# Designing a minibinder for a Thermoprotei pseudouridine synthase

A phenylalanine juts from a helix of this Thermoprotei pseudouridine synthase, offering a flat, oily ring to an approaching binder. A second phenylalanine and a pair of strand isoleucines extend the patch.

Target sequence: MKEKASIEDLVRIERIINYQYGHNLGTKLLEIGSGDIYLVKSATGRLRYMYFRDYLIAVFRASDFSVLFTIRGAQVLKELVAFPHLRVVVENKVSKFIAEGRNVFAKHVIIVDLDLRAGDEVIVVNQRDDLLAVGKLVLSPFEIFSFRRGIAVKVRRGVGVDEVSEDSR

Starting minibinder, 84 residues: MRERLKKLLKAVMKLIAAYYKHLPKSGEEAREFKEELLELWLEIVEFLREGDATPEDIERLKKRYKEYVERFKKLKEEVEKEKQ

In silico complex, binder last:
């Protein structure tokens, strides 16, 4: 059952997101929506889901306490943090494949936020900064450039083909 | 050489970030500048990948970066004048 976040919950969520993502992302998110944040907790009180009003924007992963943004949450995130923060930028030509949920290969990455580390949750964008997907960075930025092989981002969810119909130009 | 290229790559990243902040969708000249910035970025990445840059290559890339900084300043001034 979704319940309105308490002040204590909001402070906790702010700190968790700021720690994981940096760039004051948690603080920025609460500045625009703290009164509209709703949570679902497990039977033991652990955070499971975060909603903005009726929209699911994040999932809390039990195994490592990671905050995993949904596509809708990532659309908000992208507006709150300036390029290049949290971004893996792919060639425009692969936009539809990534939007469909396919993994990002290192050879298709052209720009990456140099402060990212392997294991970080990232957003995948094209050369116009259009959101394509969310996922986990598997290779560090310089490994991506050095290897040019293998998966750079394990995509968790793509935005869908219709979200990128305008990027071919 | 590798550390000098990494430092230059970080500088070019800051210039690209400045483009996205001040010039996005500001017209044809700004879009052409973005493509040139991406070309500079990609050339540095290729040198990091291949490990074959010479000191002369690095100086050429630094000169190009400095030229692009000045071009960015001119484009930013032009956009700001159009808002008056």
């Amino acid at each position: 059952m979704k319940e309105k976040a308490s002040i204590e919950d909001l402070v906790r969520i702010e700190r968790i997101i700021n720690y994981q993502y940096g760039h004051n992302l948690g603080t920025k998110l609460l500045e625009i929506g703290s009164g509209d944040i709703y949570l679902v907790k497990s039977a033991t009180g652990r955070l499971r889901y975060m909603y903005f009003r009726d929209y699911l924007i994040a999932v809390f992963r039990a195994s490592d306490f990671s905050v995993l943004f949904t596509i809708r949450g990532a659309q908000v995130l992208k507006e709150l943090v300036a390029f290049p923060h949290l971004r893996v930028v792919v060639e425009n030509k692969v936009s539809k494949f990534i939007a469909e949920g396919r993994n990002v290969f290192a050879k298709h990455v052209i720009i990456v936020d140099l402060d990212l580390r392997a294991g970080d949750e990232v957003i995948v964008v094209n050369q116009r900064d259009d959101l394509l997907a969310v996922g986990k960075l598997v290779l560090s930025p310089f490994e991506i450039f050095s290897f040019r092989r293998g998966i750079a981002v394990k995509v968790r969810r793509g935005v869908g083909v219709d979200e990128v119909s305008e990027d071919s130009r | 050489m590798r550390e000098r290229l990494k430092k230059l790559l970080k500088a070019v990243m800051k210039l690209i970030a400045a483009y996205y902040k001040h010039l996005p969708k500001s017209g044809e000249e700004a879009r052409e500048f973005k493509e040139e910035l991406l070309e500079l970025w990609l050339e540095i990445v290729e040198f990091l990948r291949e490990g074959d840059a010479t000191p002369e290559d690095i100086e050429r890339l630094k000169k190009r970066y400095k030229e692009y900084v000045e071009r960015f300043k001119k484009l930013k001034e032009e956009v700001e004048k159009e808002k008056q």

In the starting model, the binder's first helix runs from target Phe142 to the loop carrying Phe83 and Pro84. Its second helix covers target Ile110, Ile111 and Phe145. Every structure and binding effect here comes from computation, not measurement. Each variant is built from, and compared with, the current lead, initially the starting design.

1. Q: Does binding rise after R2Q/E46Y/R49W? A: No, it is predicted to fall. Binder Arg2 hydrogen-bonds to target Ser146, binder Arg49 rests against target Arg148 despite their like charges, and binder Glu46 has no steady partner. The variant cannot be placed reliably, but losing the Ser146 bond may outweigh any relief from repulsion.

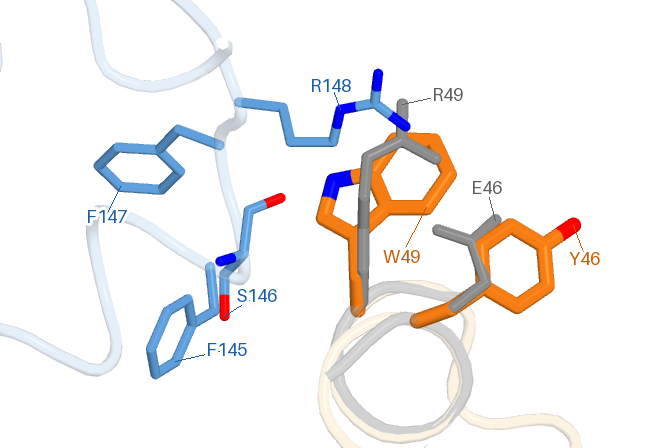
R49W and E46Y are overlaid on the starting pose, with old side chains gray, new ones orange, and target Phe145, Ser146, Phe147 and Arg148 blue. These views use one predicted model apiece and draw its polar contacts as dashes; a bond that most other predictions lack is treated as absent in the text.

2. Q: Does K10R/L38R make this a better or a worse binder? A: A worse one, by prediction. Binder Lys10 only grazes target Leu114, while binder Leu38 leans on target Ile111. The new contacts are uncertain, though a charged arginine plausibly suits that nonpolar neighbour less well than leucine.

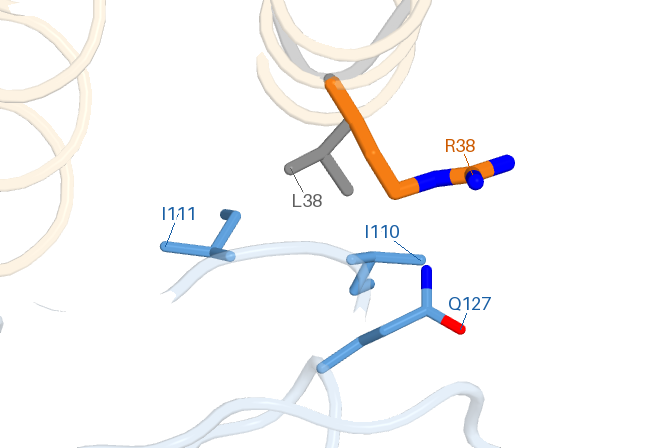
L38R is overlaid on the starting pose beside target Ile110, Ile111 and Gln127.

3. Q: Does K6I/W41Q/R49M strengthen or weaken the complex? A: It weakens the modelled complex. Binder Lys6 and Arg49 touch target Phe142 and Arg148, respectively. Binder Trp41 spreads across target Ile110, Ile111, Leu114 and Phe145 and hydrogen-bonds to the Ile110 backbone. Losing that broad ring is the likeliest cause, but three mutations and an unsettled model leave this open.

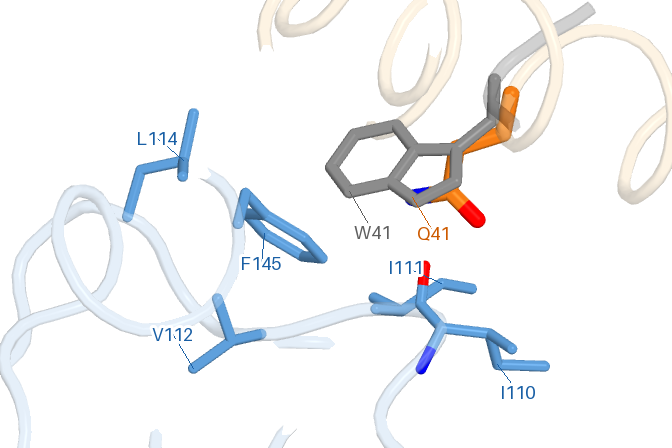
W41Q appears among target Ile110, Ile111, Leu114 and Phe145.

4. Q: How does M13Q/A17I/L48Y affect complex formation? A: It is predicted to be strongly favoured. Binder Met13 touches target Pro84 and Ile111; its replacement, Gln13, keeps Pro84 and hydrogen-bonds to target Asp113 and the Leu114 backbone. Where binder Ala17 scarcely reaches the target loop, the larger Ile17 meets its Pro84 and His85. Binder Leu48 merely brushes target Phe142, whereas Tyr48 lies against both Phe142 and Phe145. Elsewhere, binder Lys21 gains target Ala82, binder Leu38 leaves target Ile111, and binder Tyr20 and Lys34 lose their bonds to the target's Gln127 backbone. The new polar pairing and fuller packing apparently outweigh those losses, though no single mutation can take the credit. This becomes the current lead.

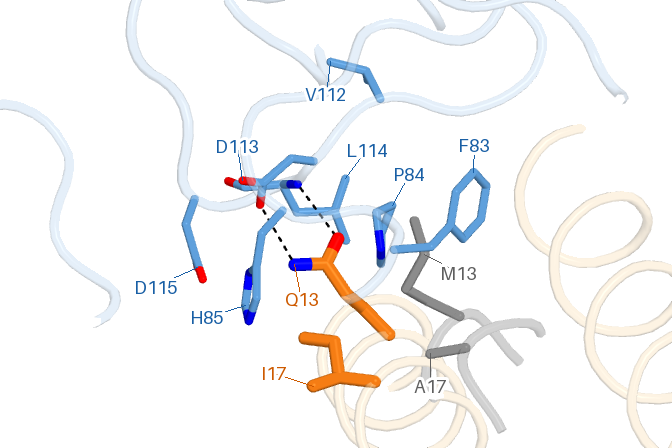
M13Q and A17I are shown with target Pro84, His85, Asp113 and Leu114.

5. Q: Is Y48V/R49W predicted to be the better binder? A: No, predicted far worse. In the current lead, Tyr48 spans target Phe142 and Phe145, and Arg49 adjoins target Arg148. No dependable arrangement emerges for the variant. Valine is probably too short to cover both rings, and the bulky tryptophan may add to the cost.

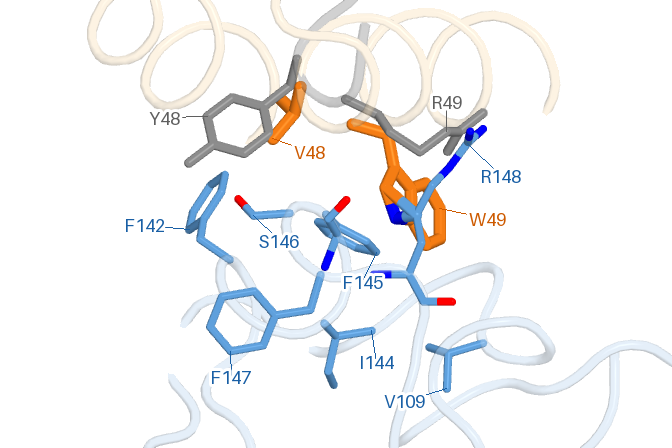
Y48V and R49W appear near target Phe142, Phe145 and Arg148.

6. Q: Does binding rise after L9P/Y20R/Y48H? A: No, predicted binding falls sharply. Binder Leu9 nestles among target Leu114, Phe142 and Phe145, binder Tyr48 shares those two rings, and binder Tyr20 meets target Phe83. The variant's placement is unclear. Proline likely disrupts the first helix, while arginine and histidine bring more polar groups to aromatic partners.

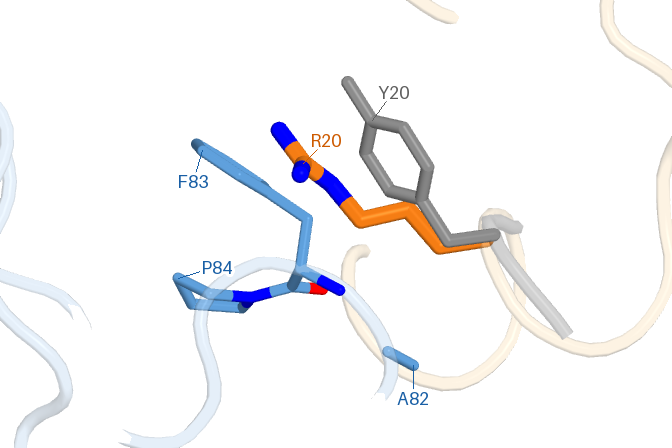
Y20R is overlaid on the current lead's pose beside target Ala82, Phe83 and Pro84.

7. Q: Does K6E/L42Y give a better or a worse binder? A: A better binder, as computed. Binder Leu42 only skims target Ile110, but Tyr42 reaches both Ile110 and Ile111. Binder position 6 touches target Phe142 with either charge. Binder Tyr48 also gains target Ser146, and binder Arg49 now hydrogen-bonds to the target's Val109 backbone. Fuller coverage of the isoleucines is a plausible explanation, although neither mutation is tested alone. Both carry forward into the current lead.

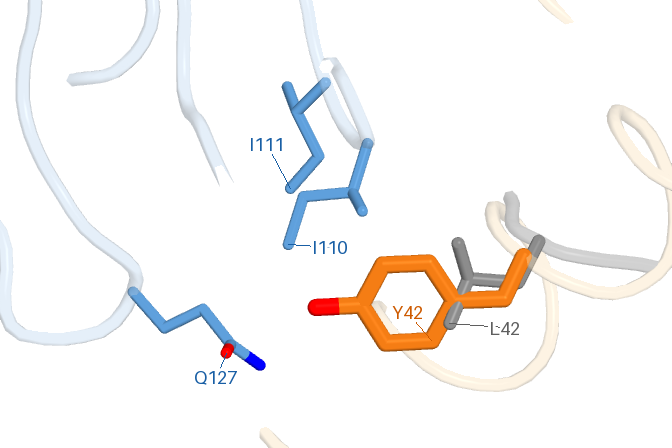
L42Y is shown with target Ile110, Ile111 and Gln127.

8. Q: Does L9M/I44L/K76Y strengthen or weaken the complex? A: It is predicted to do neither. Binder Met9 keeps leucine's contacts with target Phe142 and Phe145 but drops Leu114. Binder positions 44 and 76 have no lasting target contact before or after. Binder Lys10 picks up target Phe142, and binder Gln13 trades its bond to target Asp113 for one to the Val112 backbone. These shifts seem to cancel, and the current lead stays.

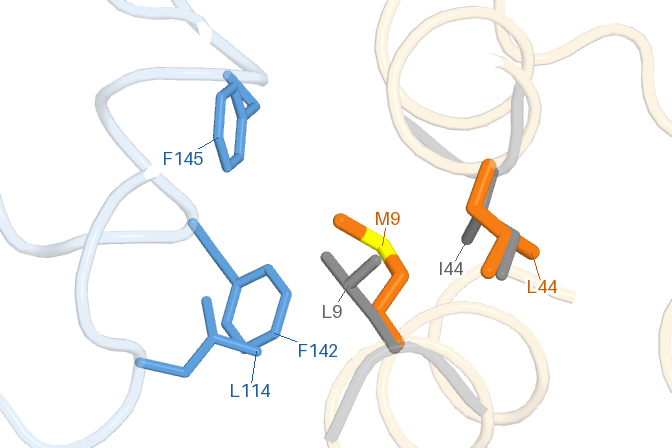
L9M and I44L are drawn with target Leu114, Phe142 and Phe145.

9. Q: What does L9M/I16R/V45E do to complex formation? A: It is predicted to be strongly disfavoured. Binder Ile16 sits against target Phe83, and binder Val45 against target Phe145. The new geometry is unresolved. Since Met9 is tolerated in variant 8, suspicion falls on the two charges, which would be costly to bury against nonpolar rings.

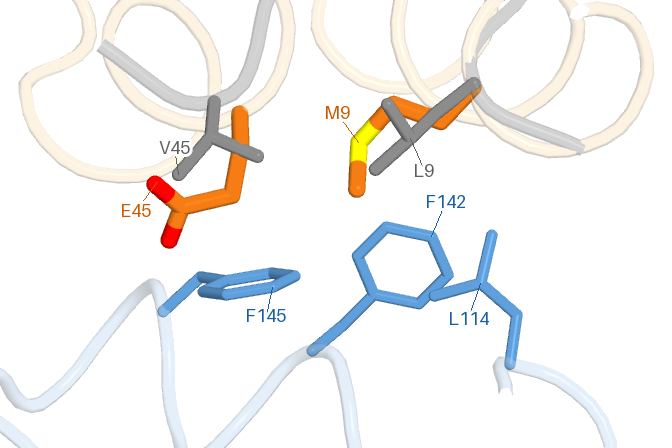
L9M and V45E are overlaid on the current lead's pose near target Leu114, Phe142 and Phe145.

10. Q: Is E6V/Y48L predicted to be the better binder? A: No, predicted worse. Binder Val6 touches target Phe142 just as Glu6 does. Binder Leu48 also retains Phe142, but loses the tyrosine's reach to target Phe145 and Ser146. That loss suggests the ring matters, though position 6 may contribute.

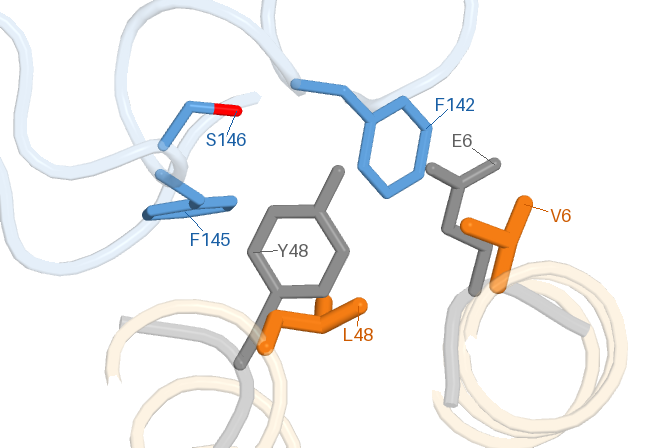
Y48L and E6V appear beside target Phe142, Phe145 and Ser146.

11. Q: Does binding rise after L9E/Y20K? A: No, it is expected to fall steeply. Binder Leu9 occupies the target's Leu114, Phe142 and Phe145 cluster, and binder Tyr20 covers target Phe83. Without a trustworthy model of the variant, the reason is an inference: glutamate and lysine would give up water at oily sites offering little in return.

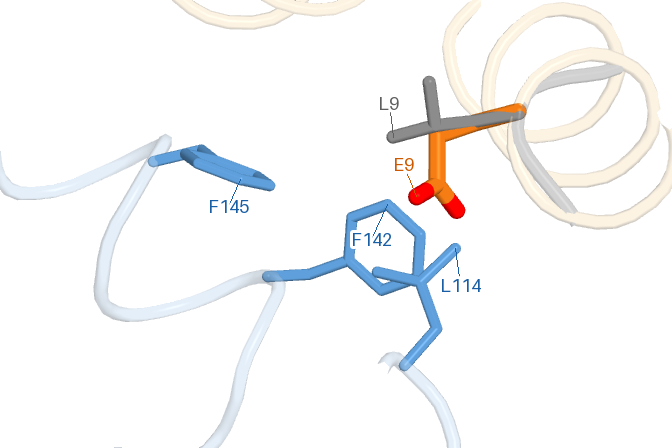
L9E is overlaid on the current lead's pose among target Leu114, Phe142 and Phe145.

12. Q: Does E6I/W41Y/V45W yield a better or a worse binder? A: A much worse one, by prediction. Binder Glu6 touches target Phe142, while binder Trp41 and Val45 share target Phe145. Where their replacements settle is uncertain. Tyrosine may miss tryptophan's bond to the target's Ile110 backbone, and a large ring at position 45 may crowd the interface.

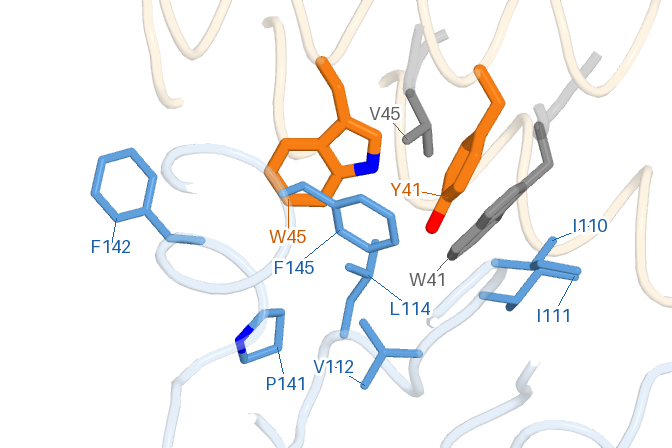
W41Y and V45W are shown with target Ile110, Ile111, Leu114, Phe142 and Phe145.

13. Q: Does Q13D/Y20W/R49Q strengthen or weaken the complex? A: It greatly weakens the modelled complex. Binder Gln13 bonds to target Asp113 and the Leu114 backbone, binder Tyr20 meets target Phe83, and binder Arg49 bonds to the target's Val109 backbone. The variant finds no convincing fit. Aspartate is shorter, cannot donate a side-chain hydrogen bond and may repel Asp113, although the other mutations could also hurt.

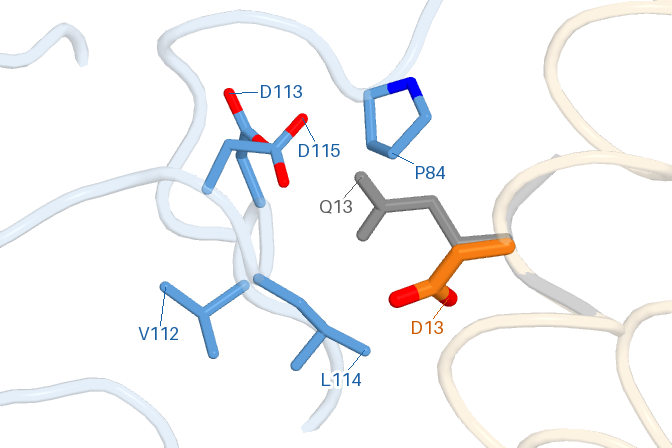
Q13D is overlaid on the current lead's pose near target Pro84, Asp113, Leu114 and Asp115.

14. Q: How does Y20M/W41Y/Y48E affect complex formation? A: It is predicted to be heavily disfavoured. Three binder aromatics change together: Tyr20 against target Phe83, Trp41 against target Ile111, Leu114 and Phe145, and Tyr48 against target Phe142, Phe145 and Ser146. The resulting contacts cannot be assigned, but reduced ring surface and a charge beside the phenylalanines are both plausible costs.

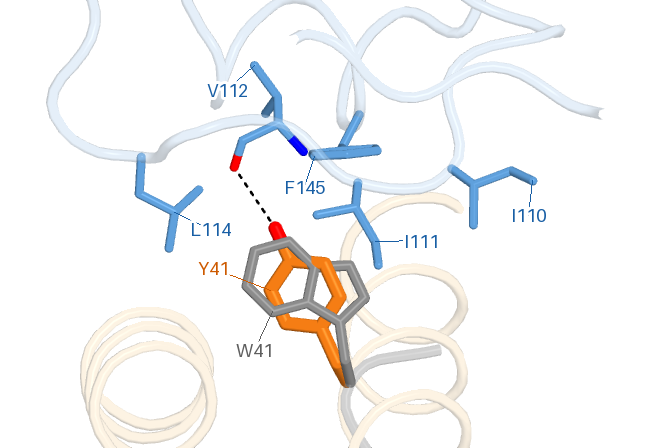
W41Y appears among target Ile110, Ile111, Leu114 and Phe145.

15. Q: Is Q13N/Y20R/Y42N predicted to be the better binder? A: No, predicted far worse. The model offers no firm placement. Binder Asn13 keeps glutamine's amide but may be too short to reach target Asp113 and Leu114. The other mutations remove the binder rings covering target Phe83, Ile110 and Ile111, so the blame cannot be apportioned.

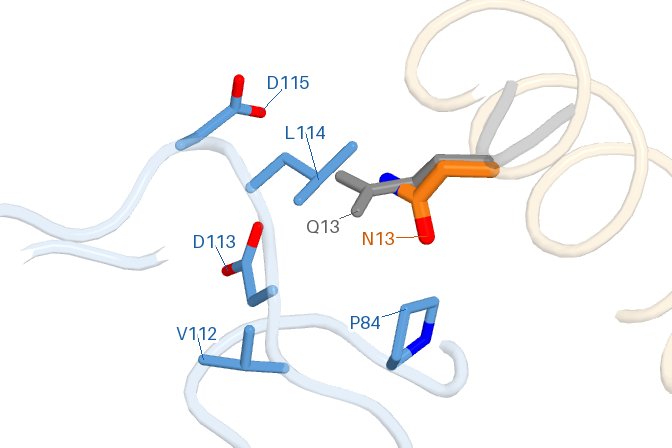
Q13N is overlaid on the current lead's pose beside target Pro84, Asp113 and Leu114.

The best design overall is variant 7, carrying K6E/M13Q/A17I/L42Y/L48Y. It is predicted to bind far better than the start, with a confidently modelled interface.

Final sequence: MRERLEKLLKAVQKLIIAYYKHLPKSGEEAREFKEELLELWYEIVEFYREGDATPEDIERLKKRYKEYVERFKKLKEEVEKEKQ

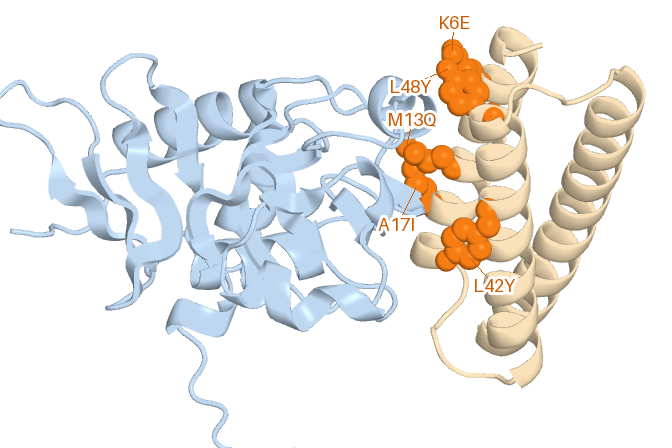
The final complex shows the target in pale blue and the binder in pale orange, with side chains that differ from the start as orange spheres.

The predictions favour a binder that covers this target's nonpolar surface while pairing with nearby polar groups. Around target Phe142 and Phe145, that means leucine or methionine at binder position 9, a compact valine at 45 and tyrosine at 48. Along target Ile110 and Ile111, they favour binder Trp41, with its bond to the target backbone, and Tyr42. Binder Ile16, Ile17 and Tyr20 suit the target loop from Phe83 to His85. For polar contacts, the favoured design uses Gln13 at target Asp113 and Leu114, Arg2 at target Ser146, and Arg49 at the target's Val109 backbone.

The predictions argue against charges at binder positions 9, 16, 20, 45 and 48, proline in the first helix, and smaller side chains at 13, 41, 42 and 48. Because every variant combines mutations, each of these preferences remains an inference.